The binder covered a largely helical surface of a HEPN AbiU2-like domain-containing protein from Pseudomonadota, where leucine side chains lay among polar and charged ones.

Target sequence: MTLLTDSIRLAMEAQRFDDNDFCNTLARASIVSSVLYVEACANCCIDLLQLPAQFAAEVDRMSTAAKLDLFLHMKYKGRSIDRSRAEYQLYGELRKFRDAFVHPKAQKYDWLEWSEESSTATSPRFKATGLPRIPAFAYSEDALKALRSTHRFVGYFFRDLCRMRPTHVSTLLSSEDESPSMKGPSFPYWPRAIQWWLRKESVDMSYMRLGWL

The starting design was a 74-residue minibinder: SIEEFVKDLLNEFGLKFDDYDILFIALFIRRAIKKGKDTLTEGQLRFIKEEFGLDDEKLEKFVKKIEEYIRENQ

Folding the sequences together gives this model.
Amino acid sequence: MTLLTDSIRLAMEAQRFDDNDFCNTLARASIVSSVLYVEACANCCIDLLQLPAQFAAEVDRMSTAAKLDLFLHMKYKGRSIDRSRAEYQLYGELRKFRDAFVHPKAQKYDWLEWSEESSTATSPRFKATGLPRIPAFAYSEDALKALRSTHRFVGYFFRDLCRMRPTHVSTLLSSEDESPSMKGPSFPYWPRAIQWWLRKESVDMSYMRLGWL
Amino acid sequence: SIEEFVKDLLNEFGLKFDDYDILFIALFIRRAIKKGKDTLTEGQLRFIKEEFGLDDEKLEKFVKKIEEYIRENQ
């Protein structure tokens, strides 16, 4: 739940700035938090299976996509993530952005040549998400693209493949600790202004229940 | 198993449910046992009440059965 909150708050904060280095810092952090949120979703799904401790430790080392497929396989015969779907392509590009951020390559010199030939430096962009392939070119709009892409993929997984109801998804992804503002399963409890912002920015989180009291 | 207990309890109360209802209630019970608690959280109880449309009397009876199970499996 913290990763989801961070991805949203950082994207909102990045909108307050011109496309400067600080905006880029906030946007990169927002995008990485979105990618890590998908990984957290997979871990929550595996926890729901209540696997024996030794097997759970082995499964924990699997990739995010493999964990999601394992959950589907154990809950439904003949279901798996359709890797030809646009939603899966969105997740693949998000993961590649995270990888480029964590493992920077010595390719900065290629884009410097573009700067000398044009009045503006640019980054090539992923086809499905529209994210820049070079994380240093990510700004507030890119954090929004990442939010939209993340929740489209997670929505496809929970709503279409798992057939989970929004209340179940929120319960799965929330902490069980009591809180004065929530009084129950921890689910995304955000001010209405944040919920309005998500709708305004076309971030579709309808696969889960928000602001539940 | 906890899942069998939950299924039997839902059937005892004549409630309509799916596999996820069983899994989530079983998860709530497991977490209560792991934390050494004697009942479910207020929000977990509200989830059950709303999901199955229980009045306060039915919810109290349902919860009492869960609390007995938790106590016996500490």

All structures and binding outcomes here were computed, not measured in a laboratory.

At the outset, the binder's second helix lay across target L48, H168, T171 and L172, with its third helix alongside. Each variant was made from the best design so far, called the parent, and its changes were carried forward only if predicted binding improved.

R31K changed a second-helix arginine that formed a salt bridge with target E176. Versus the parent, predicted binding was about equivalent, and arginine stayed. The lysine paired with both D47 and E176 on the target, but the added pairing brought no evident benefit.

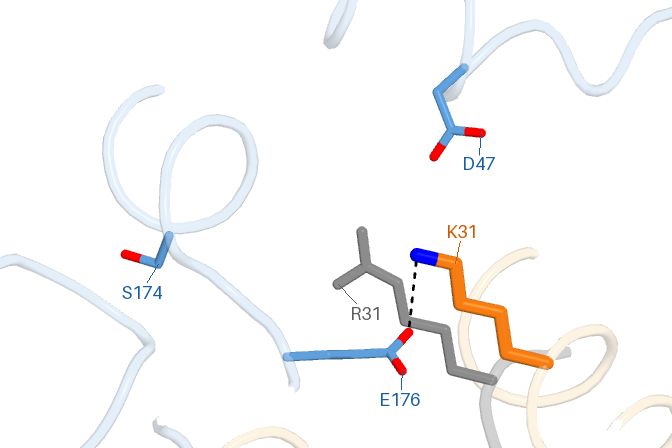
R31K near target D47, S174 and E176, with the old side chain gray, the new one orange and target residues blue. Each close-up shows one of several predicted models, with close polar atoms joined by dashes; a bond that most other predictions lack is treated as absent in the text.

L23D replaced a second-helix leucine resting against target L48 and K75. The variant was predicted to bind more strongly and became the parent. The aspartate still touched L48 and formed a salt bridge with K75, so matching that positive charge may have helped. Binder E51 also gained a hydrogen bond to target H168.

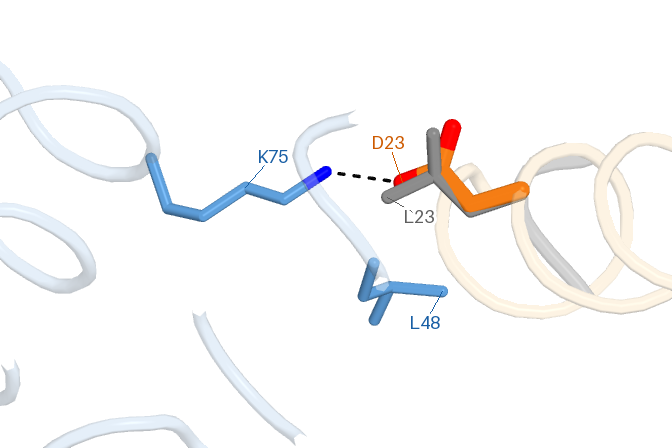
L23D beside target L48 and K75.

D23H/E51G altered that aspartate and the third-helix glutamate that engaged target R165 and H168. Following these changes, the modelled complex showed greatly impaired binding, and both were dropped. No reliable binding arrangement emerged. Removing two acids that faced basic target residues was a plausible cause, though their effects could not be separated.

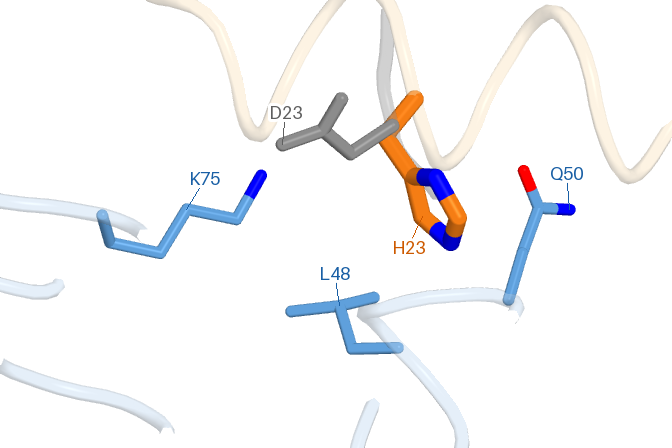
D23H with target L48, Q50 and K75.

Y20M replaced a second-helix tyrosine that touched target K75, M164 and H168 and hydrogen-bonded to Y76 and the backbone of C162. The predicted grip loosened, so the parent stood. Methionine retained contact with target M164 and H168, but lacked the hydroxyl for those hydrogen bonds, which may have mattered in this parent.

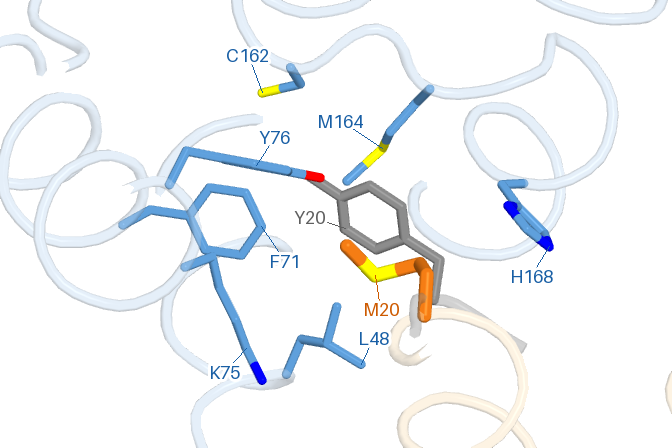
Y20M among target K75, Y76, C162, M164 and H168.

D18E lengthened a binder loop residue that paired with target R165. Against the parent, it likely lost heavily on binding and was discarded. The binder could not be placed with confidence. Since the charge was unchanged, the result suggested a need for aspartate's shorter reach or its influence on loop shape.

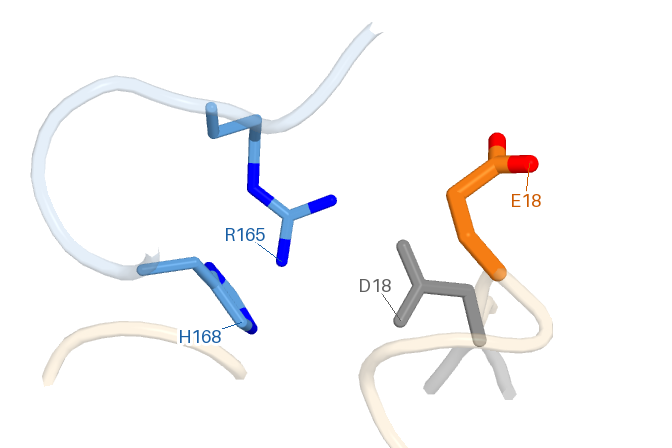
D18E near target R165 and H168.

F24Y/Q44Y changed a second-helix phenylalanine nestled among target L48, H168, T171 and L172, and a third-helix glutamine then without a steady partner. Predicted binding was far weaker than the parent's, and neither change was kept. The complex's geometry was uncertain. Burying a hydroxyl among leucines could have been costly, but so could the added bulk at binder position 44.

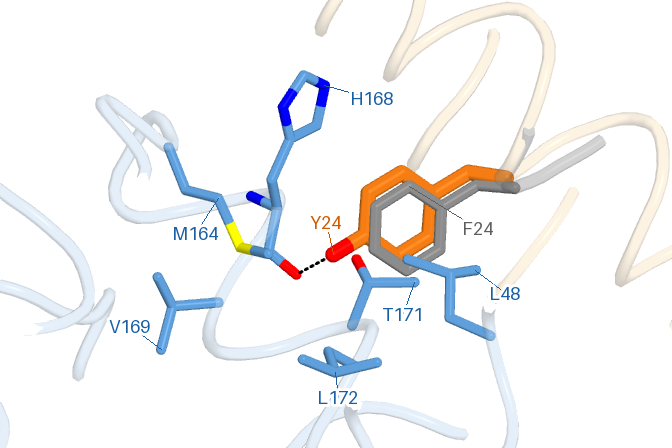
F24Y surrounded by target L48, H168, T171 and L172.

R46F replaced a third-helix arginine that only grazed target P185, S186 and Y189. This variant was expected to bind more strongly and was adopted. Phenylalanine settled against target P185, suggesting that an aromatic ring suited the nonpolar proline better than a flexible, charged chain did.

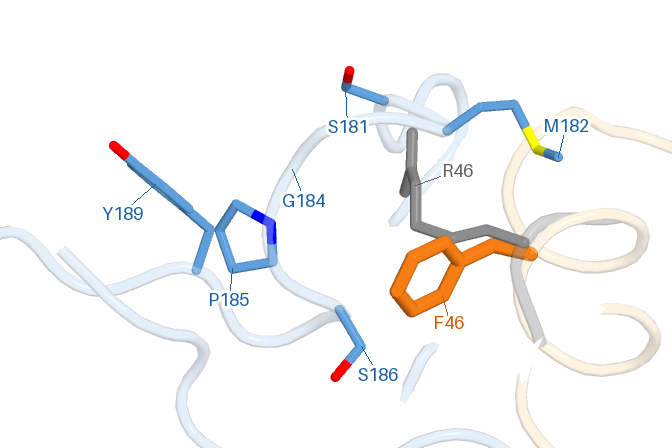
R46F beside target M182, P185, S186 and Y189.

F24L/E42D shrank two side chains: the phenylalanine against target L48, H168, T171 and L172, and a third-helix glutamate that brushed target M182. The computed complex showed improved binding, and both changes went forward. Leucine kept the same partners, while aspartate still only skimmed M182. The central patch evidently did not require an aromatic ring, but the contacts did not explain the gain.

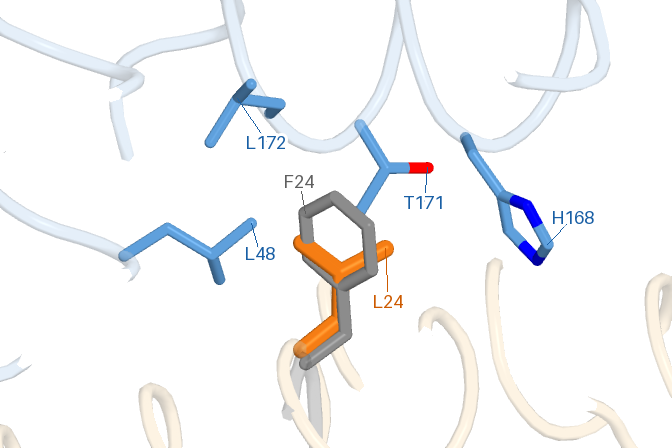
F24L amid target L48, H168, T171 and L172.

L27D/D42N changed a second-helix leucine lying on target L48 and the aspartate near target M182. The modelled grip loosened sharply, and the pair was rejected. No dependable structure of the complex resulted. Placing a charge against a leucine was a plausible penalty, although the asparagine could also have contributed.

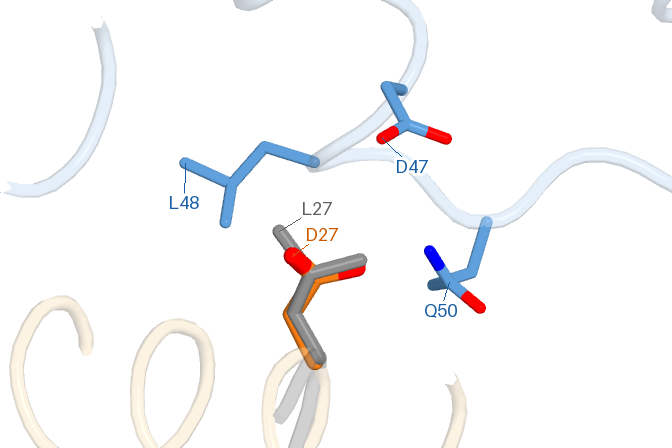
L27D laid onto the parent's pose, with target D47, L48 and Q50.

D21E/Q44W replaced a second-helix aspartate bonded to target R165 and H168, and the glutamine that now hydrogen-bonded to target E176. Against the parent, the pair lost badly on predicted binding and was set aside. Its placement on the target was unresolved. A longer acid might have disturbed the polar network, or tryptophan might have crowded the interface.

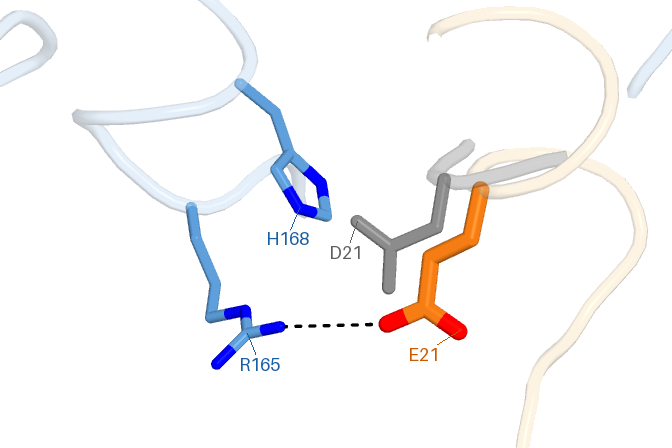
D21E with target R165 and H168.

L45K changed a third-helix leucine that had no lasting contact with the target. Compared with the parent, computed binding was roughly equivalent, and leucine remained. Lysine found no steady partner either, consistent with a position outside the interface.

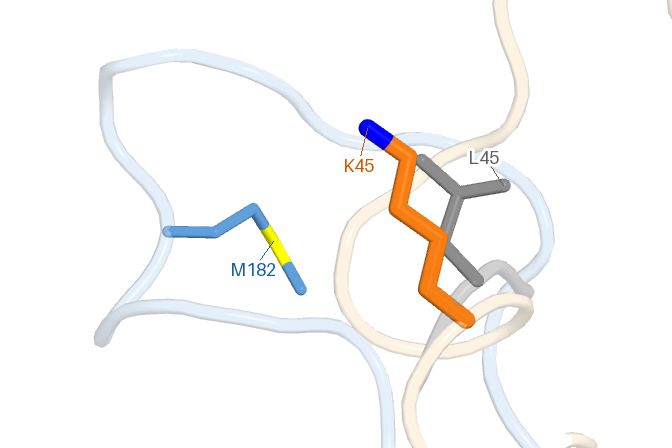
L45K with target M182.

Y20M/F28L combined two second-helix changes. The tyrosine touched target K75, M164 and H168 and hydrogen-bonded to Y76 and the C162 backbone, while the phenylalanine leaned on target T171. The variant was predicted to bind more strongly and became the parent.

The binder shifted on the target. Its M20 now met target L48 and H168, its L28 met T171 and S175, and its L27 gained D47 and S175. Binder K35 exchanged a salt bridge with target E176 for a hydrogen bond to the D177 backbone. Since Y20M alone had hurt an earlier parent, the smaller residue at 28 may have allowed a fit that suited methionine, though the intervening changes could also have mattered.

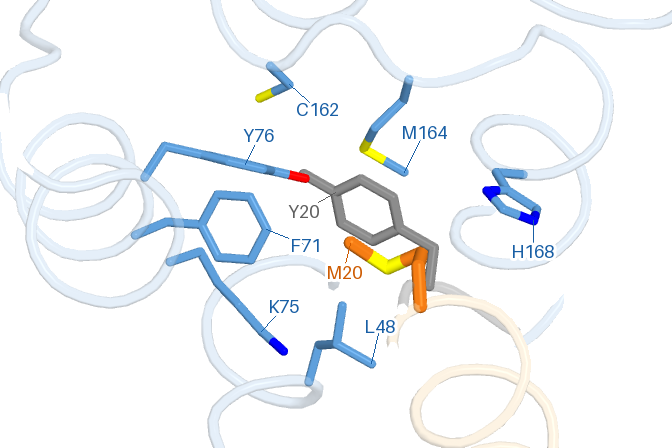
Y20M near target L48, K75, Y76, M164 and H168.

F46V trimmed the third-helix ring, which by then lay against target P188, Y189 and G211. Following this change, the modelled complex showed impaired binding, so phenylalanine was retained. Valine scarcely reached target P188 and was probably too short to cover these loop residues.

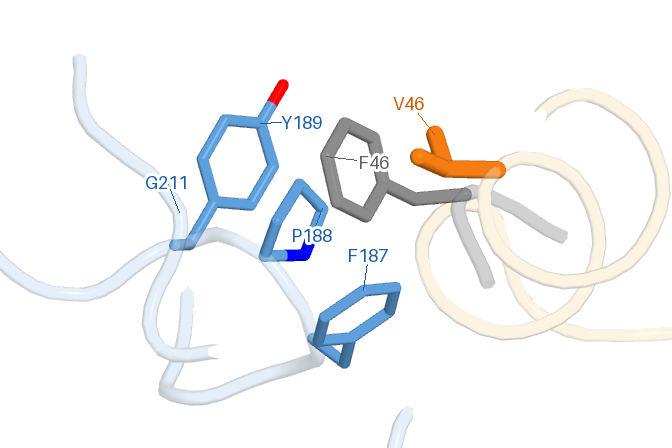
F46V facing target F187, P188, Y189 and G211.

D23L restored the original leucine in place of the aspartate paired with target K75. The predicted grip neither tightened nor loosened appreciably, and aspartate stayed. Leucine made only glancing contact with target L48 and K75. The earlier advantage of aspartate thus seemed to depend on the surrounding design, perhaps on how the helix sat before the shift.

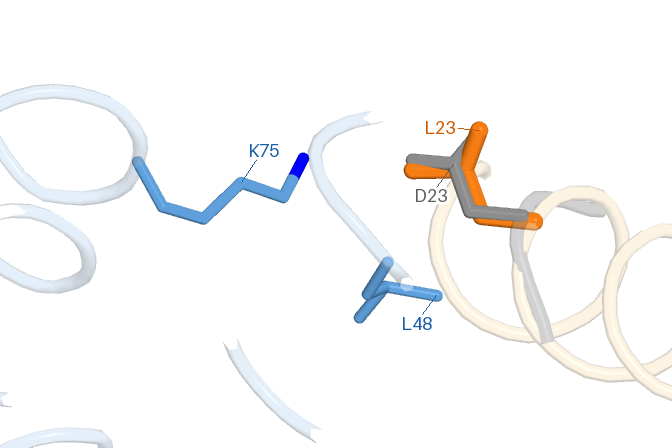
D23L beside target L48 and K75.

R31K was tried again, with the arginine now paired with target D47 rather than E176. Against this parent, it won on predicted binding and was carried forward. Lysine bridged both target acids and rested against D47 and S175, while binder E3 gained a hydrogen bond to target Q50. The same change had been neutral before, so the shifted helix may have given lysine a snugger fit.

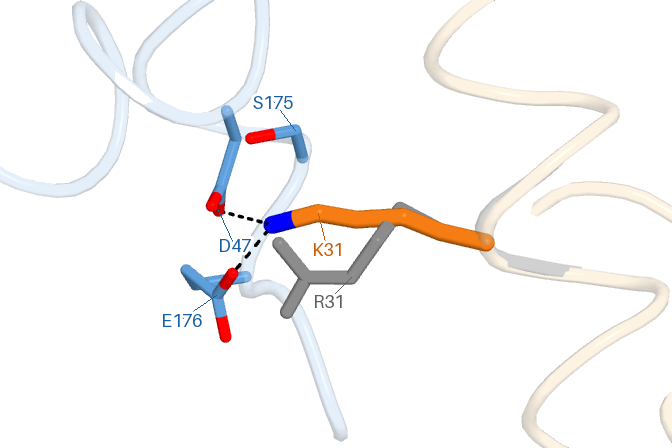
R31K among target D47, S175 and E176.

T41K replaced a binder loop threonine that touched and hydrogen-bonded to target D177. Expected binding was about equivalent to the parent's, and threonine remained. Lysine formed a salt bridge with target D177, hydrogen-bonded to the D177 and S179 backbones, and touched M182. Losses elsewhere, at target Q50 and S174, may have offset these gains.

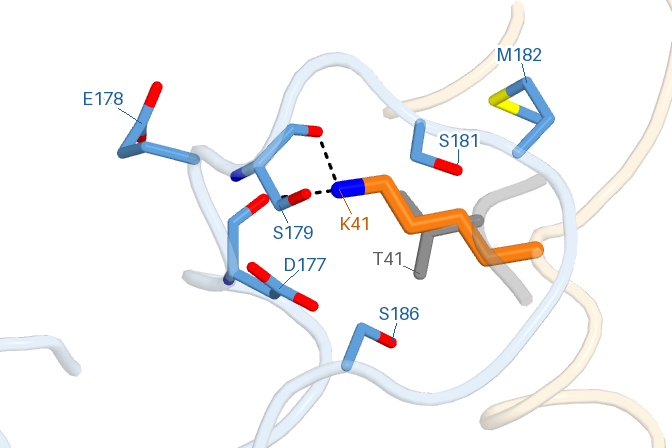
T41K near target D177, E178, S179 and M182.

D42P changed the third-helix aspartate that now touched target M182 and made a backbone hydrogen bond to target Y189. The variant was predicted to bind about as strongly and was not adopted. Proline had no persistent target contact, suggesting that the aspartate's interactions added little overall.

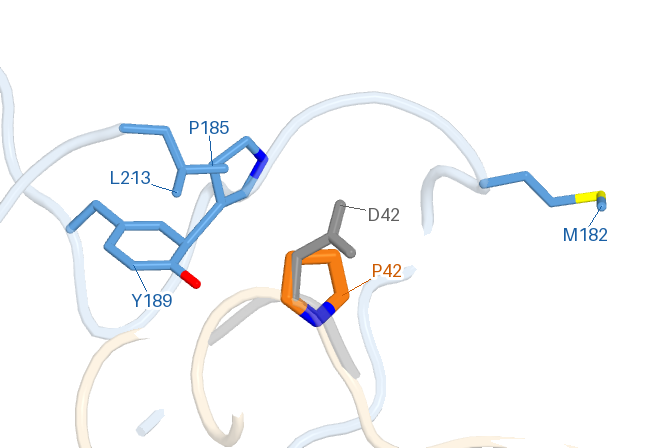
D42P with target M182, P185, Y189 and L213.

L27Q/F47Y altered the leucine against target D47, L48 and S175, and a third-helix phenylalanine surrounded by target S170, T171, S174, F187, P188 and R209. The computed complex showed severely impaired binding, and the parent stood. Glutamine hydrogen-bonded to target D47 and still touched L48, while tyrosine lay against target T167, H168 and T171. The ring's departure from target F187 and P188 may have been costly, but neither change was tested alone.

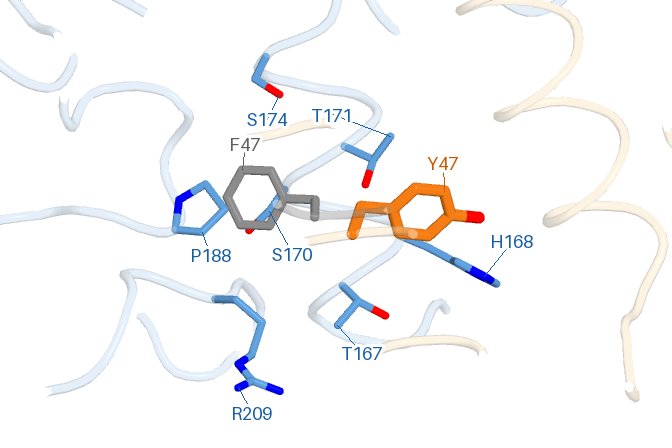
F47Y among target T167, H168, T171, S174, P188 and R209.

The best design carried Y20M/L23D/F24L/F28L/R31K/E42D/R46F. It was predicted to bind far better than the start, with a confidently modelled interface.

Final sequence: SIEEFVKDLLNEFGLKFDDMDIDLIALLIRKAIKKGKDTLTDGQLFFIKEEFGLDDEKLEKFVKKIEEYIRENQ

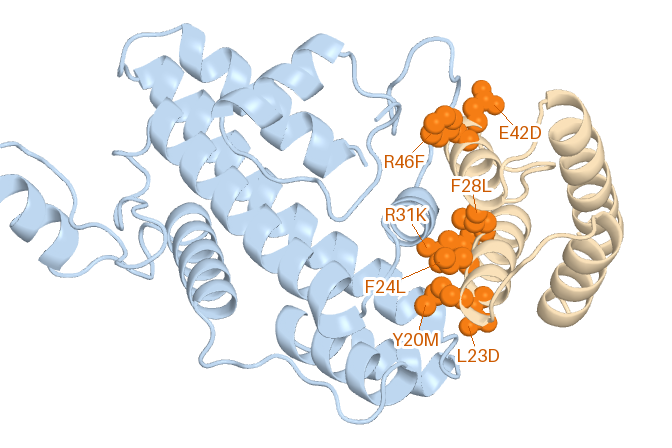
The whole final complex, with the target pale blue, the binder pale orange and side chains that differ from the start as orange spheres.

The predictions favored a nonpolar second-helix face, with methionine at binder position 20 and leucines at 24, 27 and 28 covering target L48, H168, T171, L172 and S175. That methionine was favored only in a later design that also carried F28L. On the third helix, they favored phenylalanines at 46 and 47 against the target loops bearing F187 to Y189 and R209 to G211.

Around this core, the favored design matched charges: binder D18, D21 and E51 gathered at target R165, and binder K31 sat between target D47 and E176. Aspartate at binder 23 helped early but later seemed dispensable, and binder positions 41, 42 and 45 tolerated the single changes tried. The predictions argued against lengthening binder D18 or shrinking F46 to valine. Less certainly, because the changes came in pairs, they also disfavored added polarity at binder 24, 27 or 47, bulky aromatics at 44, and disturbing the acids at 21 and 51.